User: My target is Cas5, a CRISPR-associated protein from Streptomyces.

Target sequence: MNVQREPLTAWRAEFWAPVASFRDPLFPGLSHGLPLPPPSTVRGLLAAATGAPVESLALGMAAWSEGGGVDAETYHPISADGSNPAVSGRVRAVKGGMTIRDRPFLADVRLTVWLPGGDGDRIAQALRRPVWPLCLGRSQDVVHPLGLRRTALHPTDEAIVDHALAPVGGHGVPAATVHRMAASVSLDRLRTSWADYLWCDTATGPYPVRDAYQDDEGQAVWLLTP

The starting design is an 86-residue minibinder: SKMERLKRVLKDAEQGKGGVLRLIQGIMFFLLNIENEEERRGFLKLMKAFFRRNRNAEFYKEYKPLFKKLLEIILGPSEEVEDVFR

Predicted starting complex, target first:
């Protein structure tokens, strides 16, 4: 069998957020968050740029953060765990009687997105002058574009995995973790498509990969379907 | 005005009425909406004074690298930006 995937041209868009927070679907309260933006959040960022209701192209992504924090919020937080008024049980007396509440967030978040094909060209043009302010998750978590350039994507059996998001089965890096995340939200907003993804929070050298491309720098890229 | 909004965010942070998250978001909002050199210089002067007042505060000591990166990424590295943190 000699079927092989063809090389692609893609735009490589980089974004930076000083802070961001991503809810874990298994723990919808404030106690836990995802270590990276889910693909549905990335699609939302792109849709904000284009003004379209959805952006459903197959895209690649890689994500980094340099740390995290817990935000001390002032008085009157919303119920954190829905089922328990323990929200009041975390009150710490502060000068003037103010209450401090924990709000986990990621700091220094870097996101790379690979946008192949004609949809990629359209989205890249929109990223130069976004229709709406760009956010990474919550509307107050604004992002700053770091760069936008073209790259080739070549089918490969070996690439630098380095924080790239992959479907389960895409590689066997021992340090990688599996994350169940929203892949996309339907046009009518009634259905969420969920998938399991591999992510490695450490740099890797070249590693065997399946169903991947590599860009001009050898970075592994999986084109993630909605 | 956006300068008044920024001053409120800074004041709230000093009074413990907002967390470091809201502080960073407020600074980011101003930075992305700078329209001229007067606003840029006013921002740098205000932030230098703010960081000096808070040099021993836990939020500053913990997040100083992030504040520096925020200003450098959006405004570009420069002697003026370095001076904010002296």
């Amino acid at each position: 069998m000699n079927v092989q995937r063809e090389p692609l041209t893609a735009w490589r868009a980089e974004f930076w957020a000083p802070v961001a927070s991503f809810r874990d679907p298994l723990f919808p309260g404030l106690s836990h968050g995802l270590p990276l933006p889910p693909p549905s959040t990335v699609r939302g960022l792109l849709a904000a740029a284009t003004g379209a209701p959805v952006e459903s192209l197959a895209l690649g992504m890689a994500a980094w953060s340099e740390g995290g924090g817990v935000d001390a919020e002032t008085y009157h937080p919303i119920s954190a765990d829905g089922s328990n008024p323990a929200v009041s049980g975390r009150v710490r007396a502060v000068k003037g009687g103010m209450t401090i509440r924990d709000r986990p967030f990621l700091a220094d978040v870097r996101l790379t997105v690979w946008l192949p094909g004609g949809d990629g060209d359209r989205i890249a043009q929109a990223l130069r002058r976004p229709v709406w302010p760009l956010c990474l998750g919550r509307s107050q978590d604004v992002v700053h574009p770091l760069g936008l350039r073209r790259t080739a994507l070549h089918p490969t059996d070996e690439a630098i995995v380095d924080h790239a998001l992959a479907p389960v089965g895409g590689h066997g890096v021992p340090a990688a973790t599996v994350h169940r995340m929203a892949a996309s939200v339907s046009l009518d907003r009634l259905r969420t498509s969920w998938a399991d993804y591999l992510w490695c929070d450490t740099a890797t050298g070249p590693y065997p990969v399946r169903d991947a491309y590599q860009d001009d720098e050898g970075q592994a890229v999986w084109l993630l379907t909605p | 005005s956006k300068m008044e909004r920024l001053k409120r965010v800074l004041k709230d942070a000093e009074q413990g009425k907002g967390g470091v998250l809201r502080l960073i978001q407020g600074i980011m909002f101003f930075l992305l909406n700078i329209e001229n050199e007067e606003e840029r210089r006013g921002f740098l002067k205000l932030m230098k004074a703010f960081f000096r007042r808070n040099r021993n505060a836990e939020f500053y000591k913990e997040y100083k690298p992030l504040f520096k990166k925020l200003l450098e990424i959006i405004l570009g590295p420069s002697e003026e930006v370095e001076d904010v943190f002296r």

Where does it sit?

Reply: On a patch of strands and loops, where the target's Trp16, Pro18, Val19, Phe105 and Val142 offer nonpolar surface alongside Asp71, Asp108, Asp141 and His144. The binder meets it with helices 2 and 4. Every structure and effect here comes from a computational prediction, not a measurement. Each mutant is compared with the parent, meaning the best design so far.

User: What does L70M do to binding?

Reply: It enhances predicted binding, and this mutant becomes the parent. In helix 4, Met70 rests on the target's Trp16 and Pro18, just as leucine does. Nearby, the binder's Met28 trades target Val143 and His144 for Trp16, while its Leu32 reaches His144. The more flexible methionine may let this nonpolar cluster settle more comfortably.

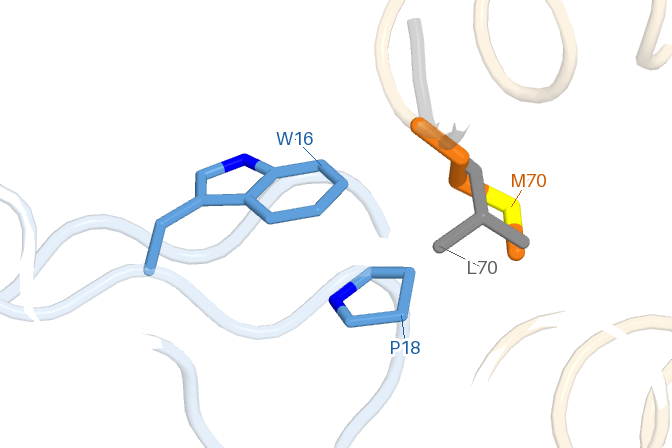
L70M beside target Trp16 and Pro18, with the old side chain gray, the new one orange and target residues blue. Dashes in these pictures mark polar contacts in a single prediction; the description keeps to bonds found in a majority of the models.

User: Is V20Y/L66V/M70Y a gain, a loss or neutral?

Reply: A large predicted loss, with no reliable placement on the target. In the parent, Val20 lies against target Phe105 and makes a backbone hydrogen bond to Asp71, while Leu66 and Met70 cover the target's Trp16 and Pro18. The tyrosines may crowd the interface and the shorter valine may leave a gap, but their effects can't be separated.

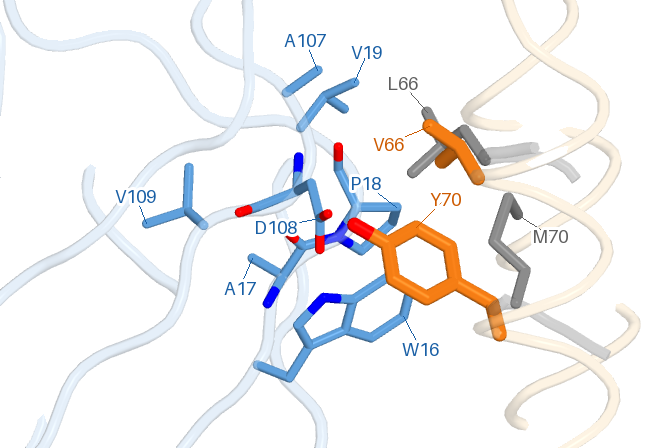
M70Y and L66V laid onto the parent's pose, near target Trp16, Pro18 and Asp108.

User: Is K69D an upgrade over the parent?

Reply: No, it's predicted to be a steep downgrade. Lys69 in helix 4 leans on the target's Trp16 and forms a salt bridge with its Asp108. Aspartate lacks lysine's long carbon chain and would put negative charge beside negative charge, which probably explains why no convincing complex emerges.

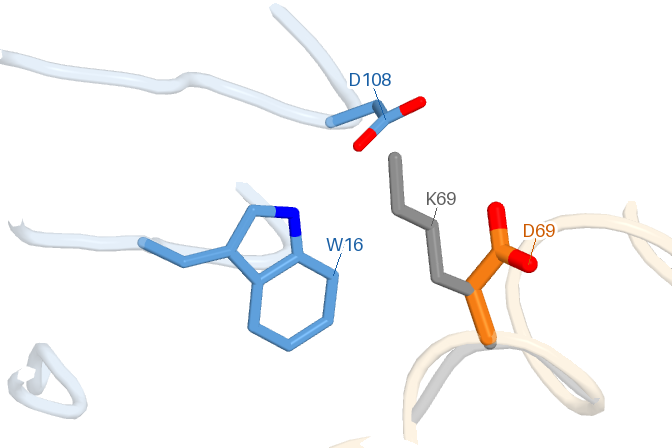
K69D superimposed on the parent's pose, with target Trp16 and Asp108.

User: How does L66S affect binding?

Reply: It severely impairs modelled binding, leaving the binder's position uncertain. Leu66, a helical turn from Lys69, fits against the target's Trp16, Pro18 and Asp108. Small, polar serine would cover little of that surface, so this single mutation suggests that nonpolar bulk matters here.

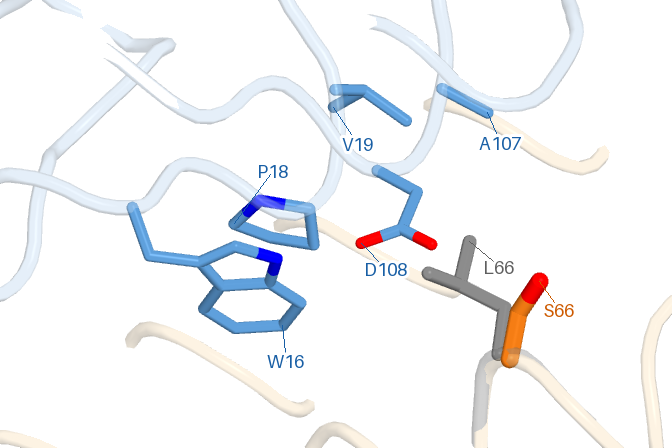
L66S overlaid on the parent's pose, near target Trp16, Pro18 and Asp108.

User: How would you label L21V/L32P/M70R: gain, loss or neutral?

Reply: A heavy computed loss, without a trustworthy pose. The parent's Leu21 sits on target Val19, Asp71 and Phe105, its Leu32 on Val142 and His144, and its Met70 on Trp16 and Pro18. Valine has less reach, proline can disrupt helix 2, and arginine brings charge to a nonpolar patch. Any of them could be responsible.

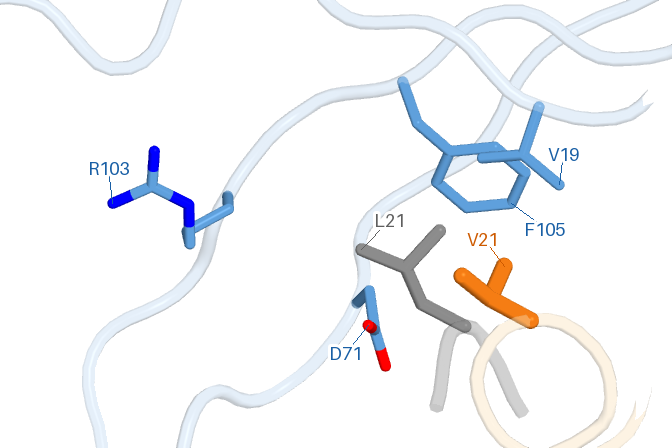
L21V with target Val19, Asp71, Arg103 and Phe105.

User: Does I74F improve on the parent?

Reply: No, it's a predicted downgrade. Ile74 in helix 4 touches target His144, and phenylalanine keeps that contact while adding Trp16. The binder's Tyr63 also gains a hydrogen bond to the backbone of target Gly68. However, helix 2 pays a price: Ile24, Gln25 and Met28 lose their packing against target Pro18, Gln140 and Trp16, respectively. The ring may be making room for itself at their expense.

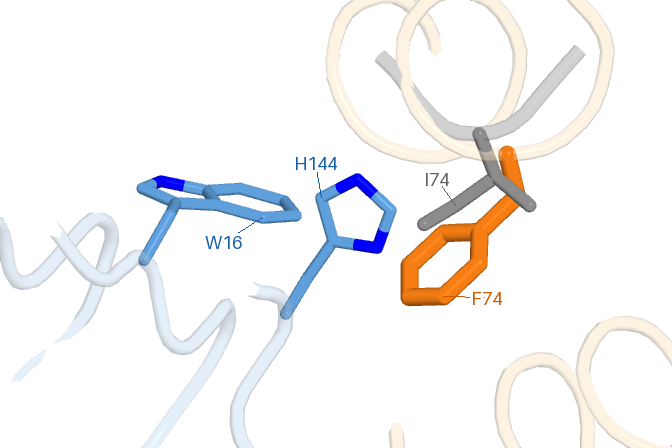
I74F next to target Trp16 and His144.

User: Explain what L32V does to binding.

Reply: It greatly enhances predicted binding and is carried forward. Leu32 in helix 2 contacts the target's Val142 and His144, whereas valine keeps only Val142. A compact side chain may fit this spot with less strain, though the contacts alone don't explain so large an effect.

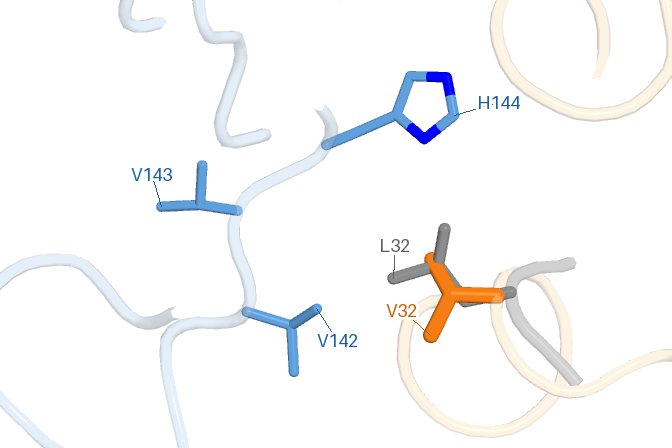
L32V alongside target Val142, Val143 and His144.

User: Gain, loss or neutral for G19K/K69Y/I74S?

Reply: A major loss in the prediction, which gives no dependable arrangement of the pair. The parent's Gly19, in a loop, only grazes target Asp71. Tyrosine at binder position 69 cannot keep the salt bridge to target Asp108, and serine at 74 offers target His144 less surface than isoleucine does. The missing lysine echoes K69D, but needn't be the only cause.

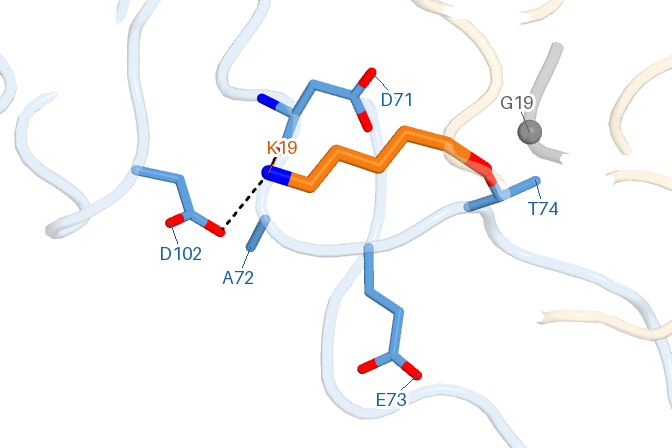
G19K near target Asp71, Ala72 and Glu73.

User: Is G19H/V20M/Y63S a step up?

Reply: No, it's a large computed step down, and the binder shifts. Its new His19 hydrogen bonds to target Asp71 and lies along Ala72 and Glu73. But the parent's Val20 and Tyr63 both press on target Phe105, and neither replacement does: Met20 merely brushes target Asp71 and Tyr75, and Ser63 has no lasting partner. The added loop contacts apparently cannot make up for that lost packing.

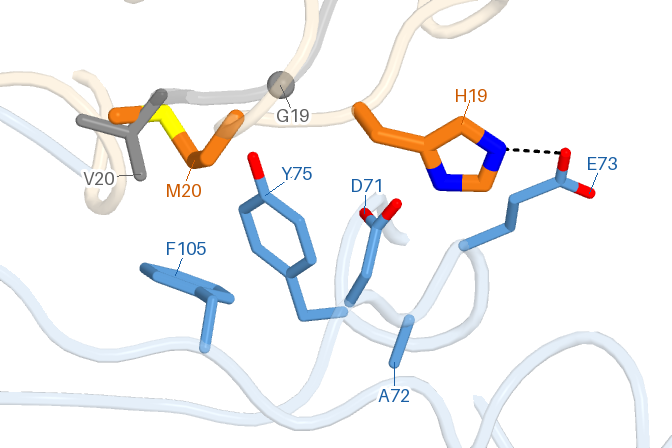
G19H and V20M with target Asp71, Glu73, Tyr75 and Phe105.

User: What is the effect of G18R/V20R/Y63V?

Reply: It impairs predicted binding. The binder's loop position 18 goes from no stable contact to skimming target Tyr75. Its Arg20 only just reaches target Val70 and Asp71, and its Val63 holds nothing consistently, so both positions again let go of target Phe105. As the binder moves, its Met28 leaves target Trp16 and its Arg22 approaches the similarly charged target Arg103. Lost Phe105 packing is a plausible link with the previous mutant.

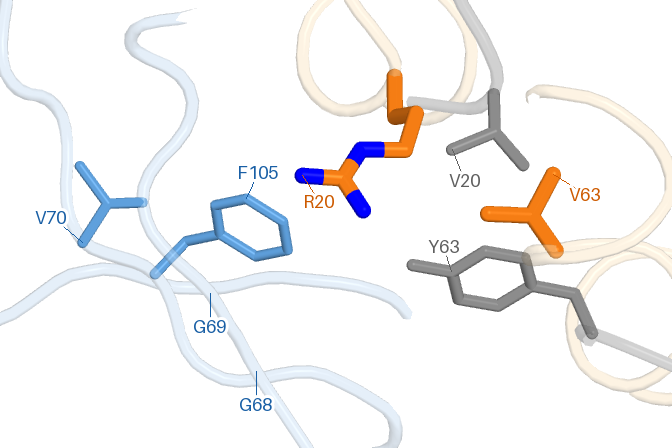
V20R and Y63V near target Gly68, Val70 and Phe105.

User: How would you classify I74L?

Reply: Neutral in the prediction, so the parent keeps Ile74. The pose changes, but leucine meets target His144 as isoleucine does. This position seems to accept a similarly sized aliphatic side chain more readily than phenylalanine's ring.

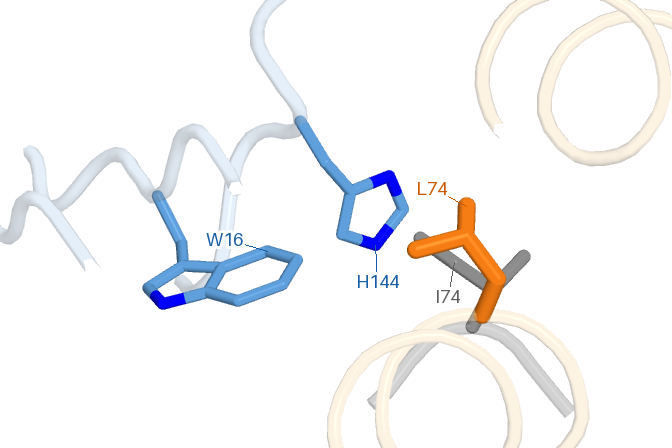
I74L beside target Trp16 and His144.

User: Is E58M an upgrade?

Reply: No, it's a sideways move for predicted binding and isn't kept. Although the binder repositions, neither glutamate nor methionine at this helix 4 site stays in touch with the target, which may be why removing the charge matters so little.

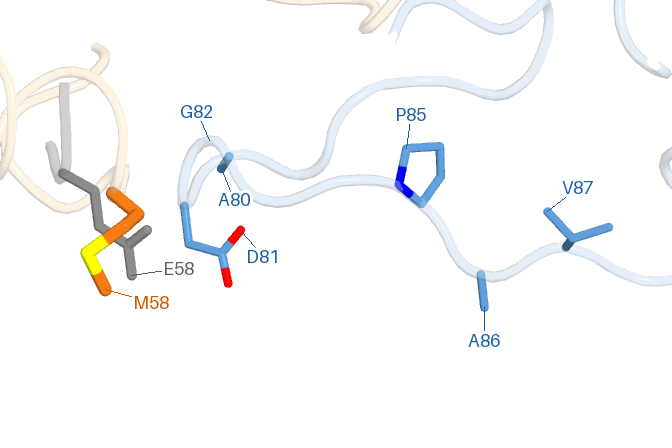
E58M shown with target Asp81, Pro85 and Val87.

User: What does A13F/F29I/F67Y do to binding?

Reply: It enhances modelled binding, and all three mutations pass into the parent. The pose shifts, and Ile29 in helix 2 lightly touches target Gln140 and Val142, where Phe29 has no consistent contact. Binder positions 13, in helix 1, and 67, in helix 4, have no regular target partner before or after. The binder's own packing may change, but the contacts don't explain the gain, and no single mutation can take the credit.

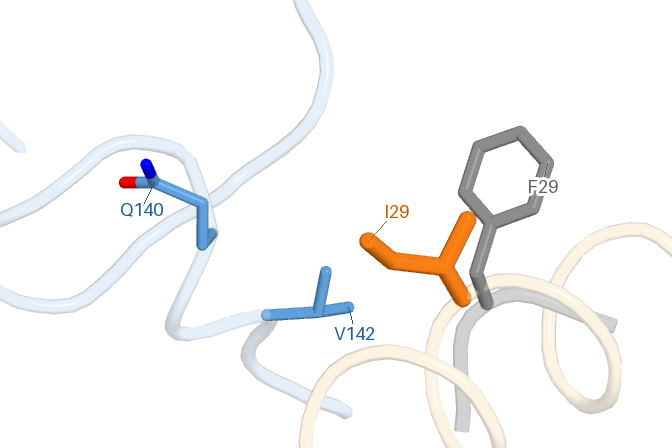
F29I with target Gln140 and Val142.

User: Does I73L count as a gain, a loss or neutral?

Reply: Neutral, as computed, so Ile73 stays. In helix 4, isoleucine lies against target Trp16 and His144. Leucine, in an altered pose, keeps Trp16 and exchanges His144 for target Leu146, which looks like an even trade.

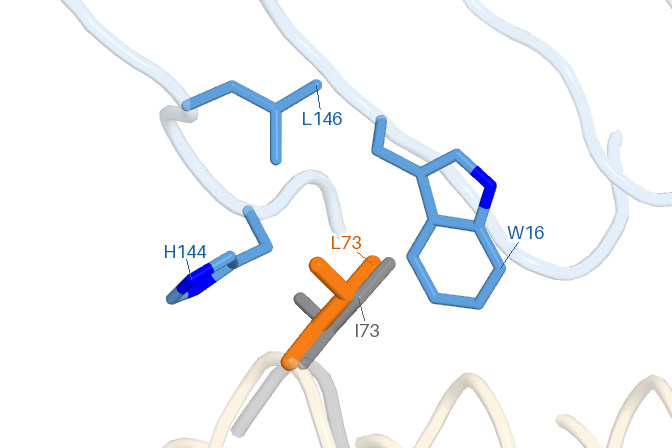
I73L among target Trp16, His144 and Leu146.

User: Is G19D/R22L/K69I an upgrade over the parent?

Reply: No, it's a severe predicted downgrade, with no credible docked position. Replacing the binder's Arg22 should ease repulsion from target Arg103. However, aspartate at binder position 19 would put an acid near target Asp71, and isoleucine at 69 gives up the salt bridge to target Asp108. Those costs may outweigh any relief, and the effect of R22L alone is unknown.

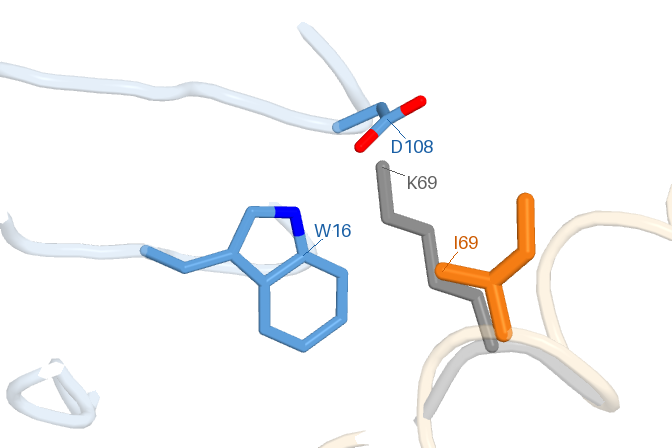
K69I placed on the parent's pose, beside target Trp16 and Asp108.

User: Which design is best overall?

Reply: The one carrying A13F/F29I/L32V/F67Y/L70M, which has a confidently modelled interface and far better predicted binding than the start.

Its sequence is: SKMERLKRVLKDFEQGKGGVLRLIQGIMIFLVNIENEEERRGFLKLMKAFFRRNRNAEFYKEYKPLYKKMLEIILGPSEEVEDVFR

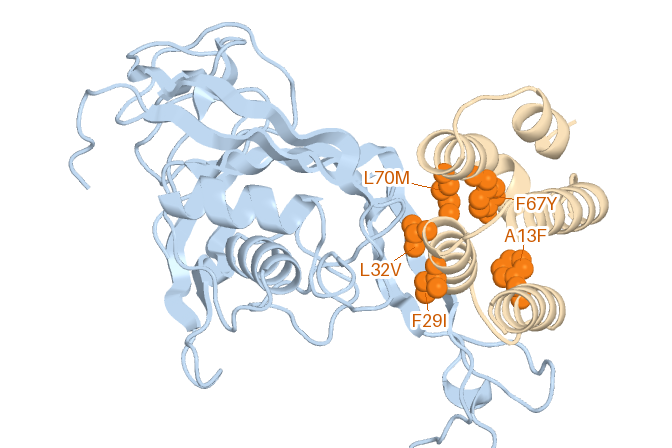
The whole final complex, with the target pale blue, the binder pale orange and side chains that differ from the start as orange spheres.

User: What does this target want from a binder?

Reply: The predictions favor a closely fitted nonpolar face with a few polar anchors. On helix 4, that means Leu66 and Met70 over the target's Trp16 and Pro18, Lys69 paired with its Asp108, and isoleucine or leucine at positions 73 and 74.

On helix 2, Leu21, Ile24 and Met28 cover the surface around target Pro18 and Val19, and valine is strongly preferred to leucine at position 32, against target Val142. Binder Gln25 hydrogen bonds to target Asp141, while Val20 and Leu21 make backbone hydrogen bonds to target Asp71. Keeping the binder's Val20 and Tyr63 on target Phe105 also looks useful, as does its Phe13, Ile29 and Tyr67 combination, though both lessons rest on grouped mutations.

The predictions argue against an acid at binder position 69, a small polar residue at 66, an aromatic ring at 74, and new loop contacts that come at the cost of existing nonpolar packing.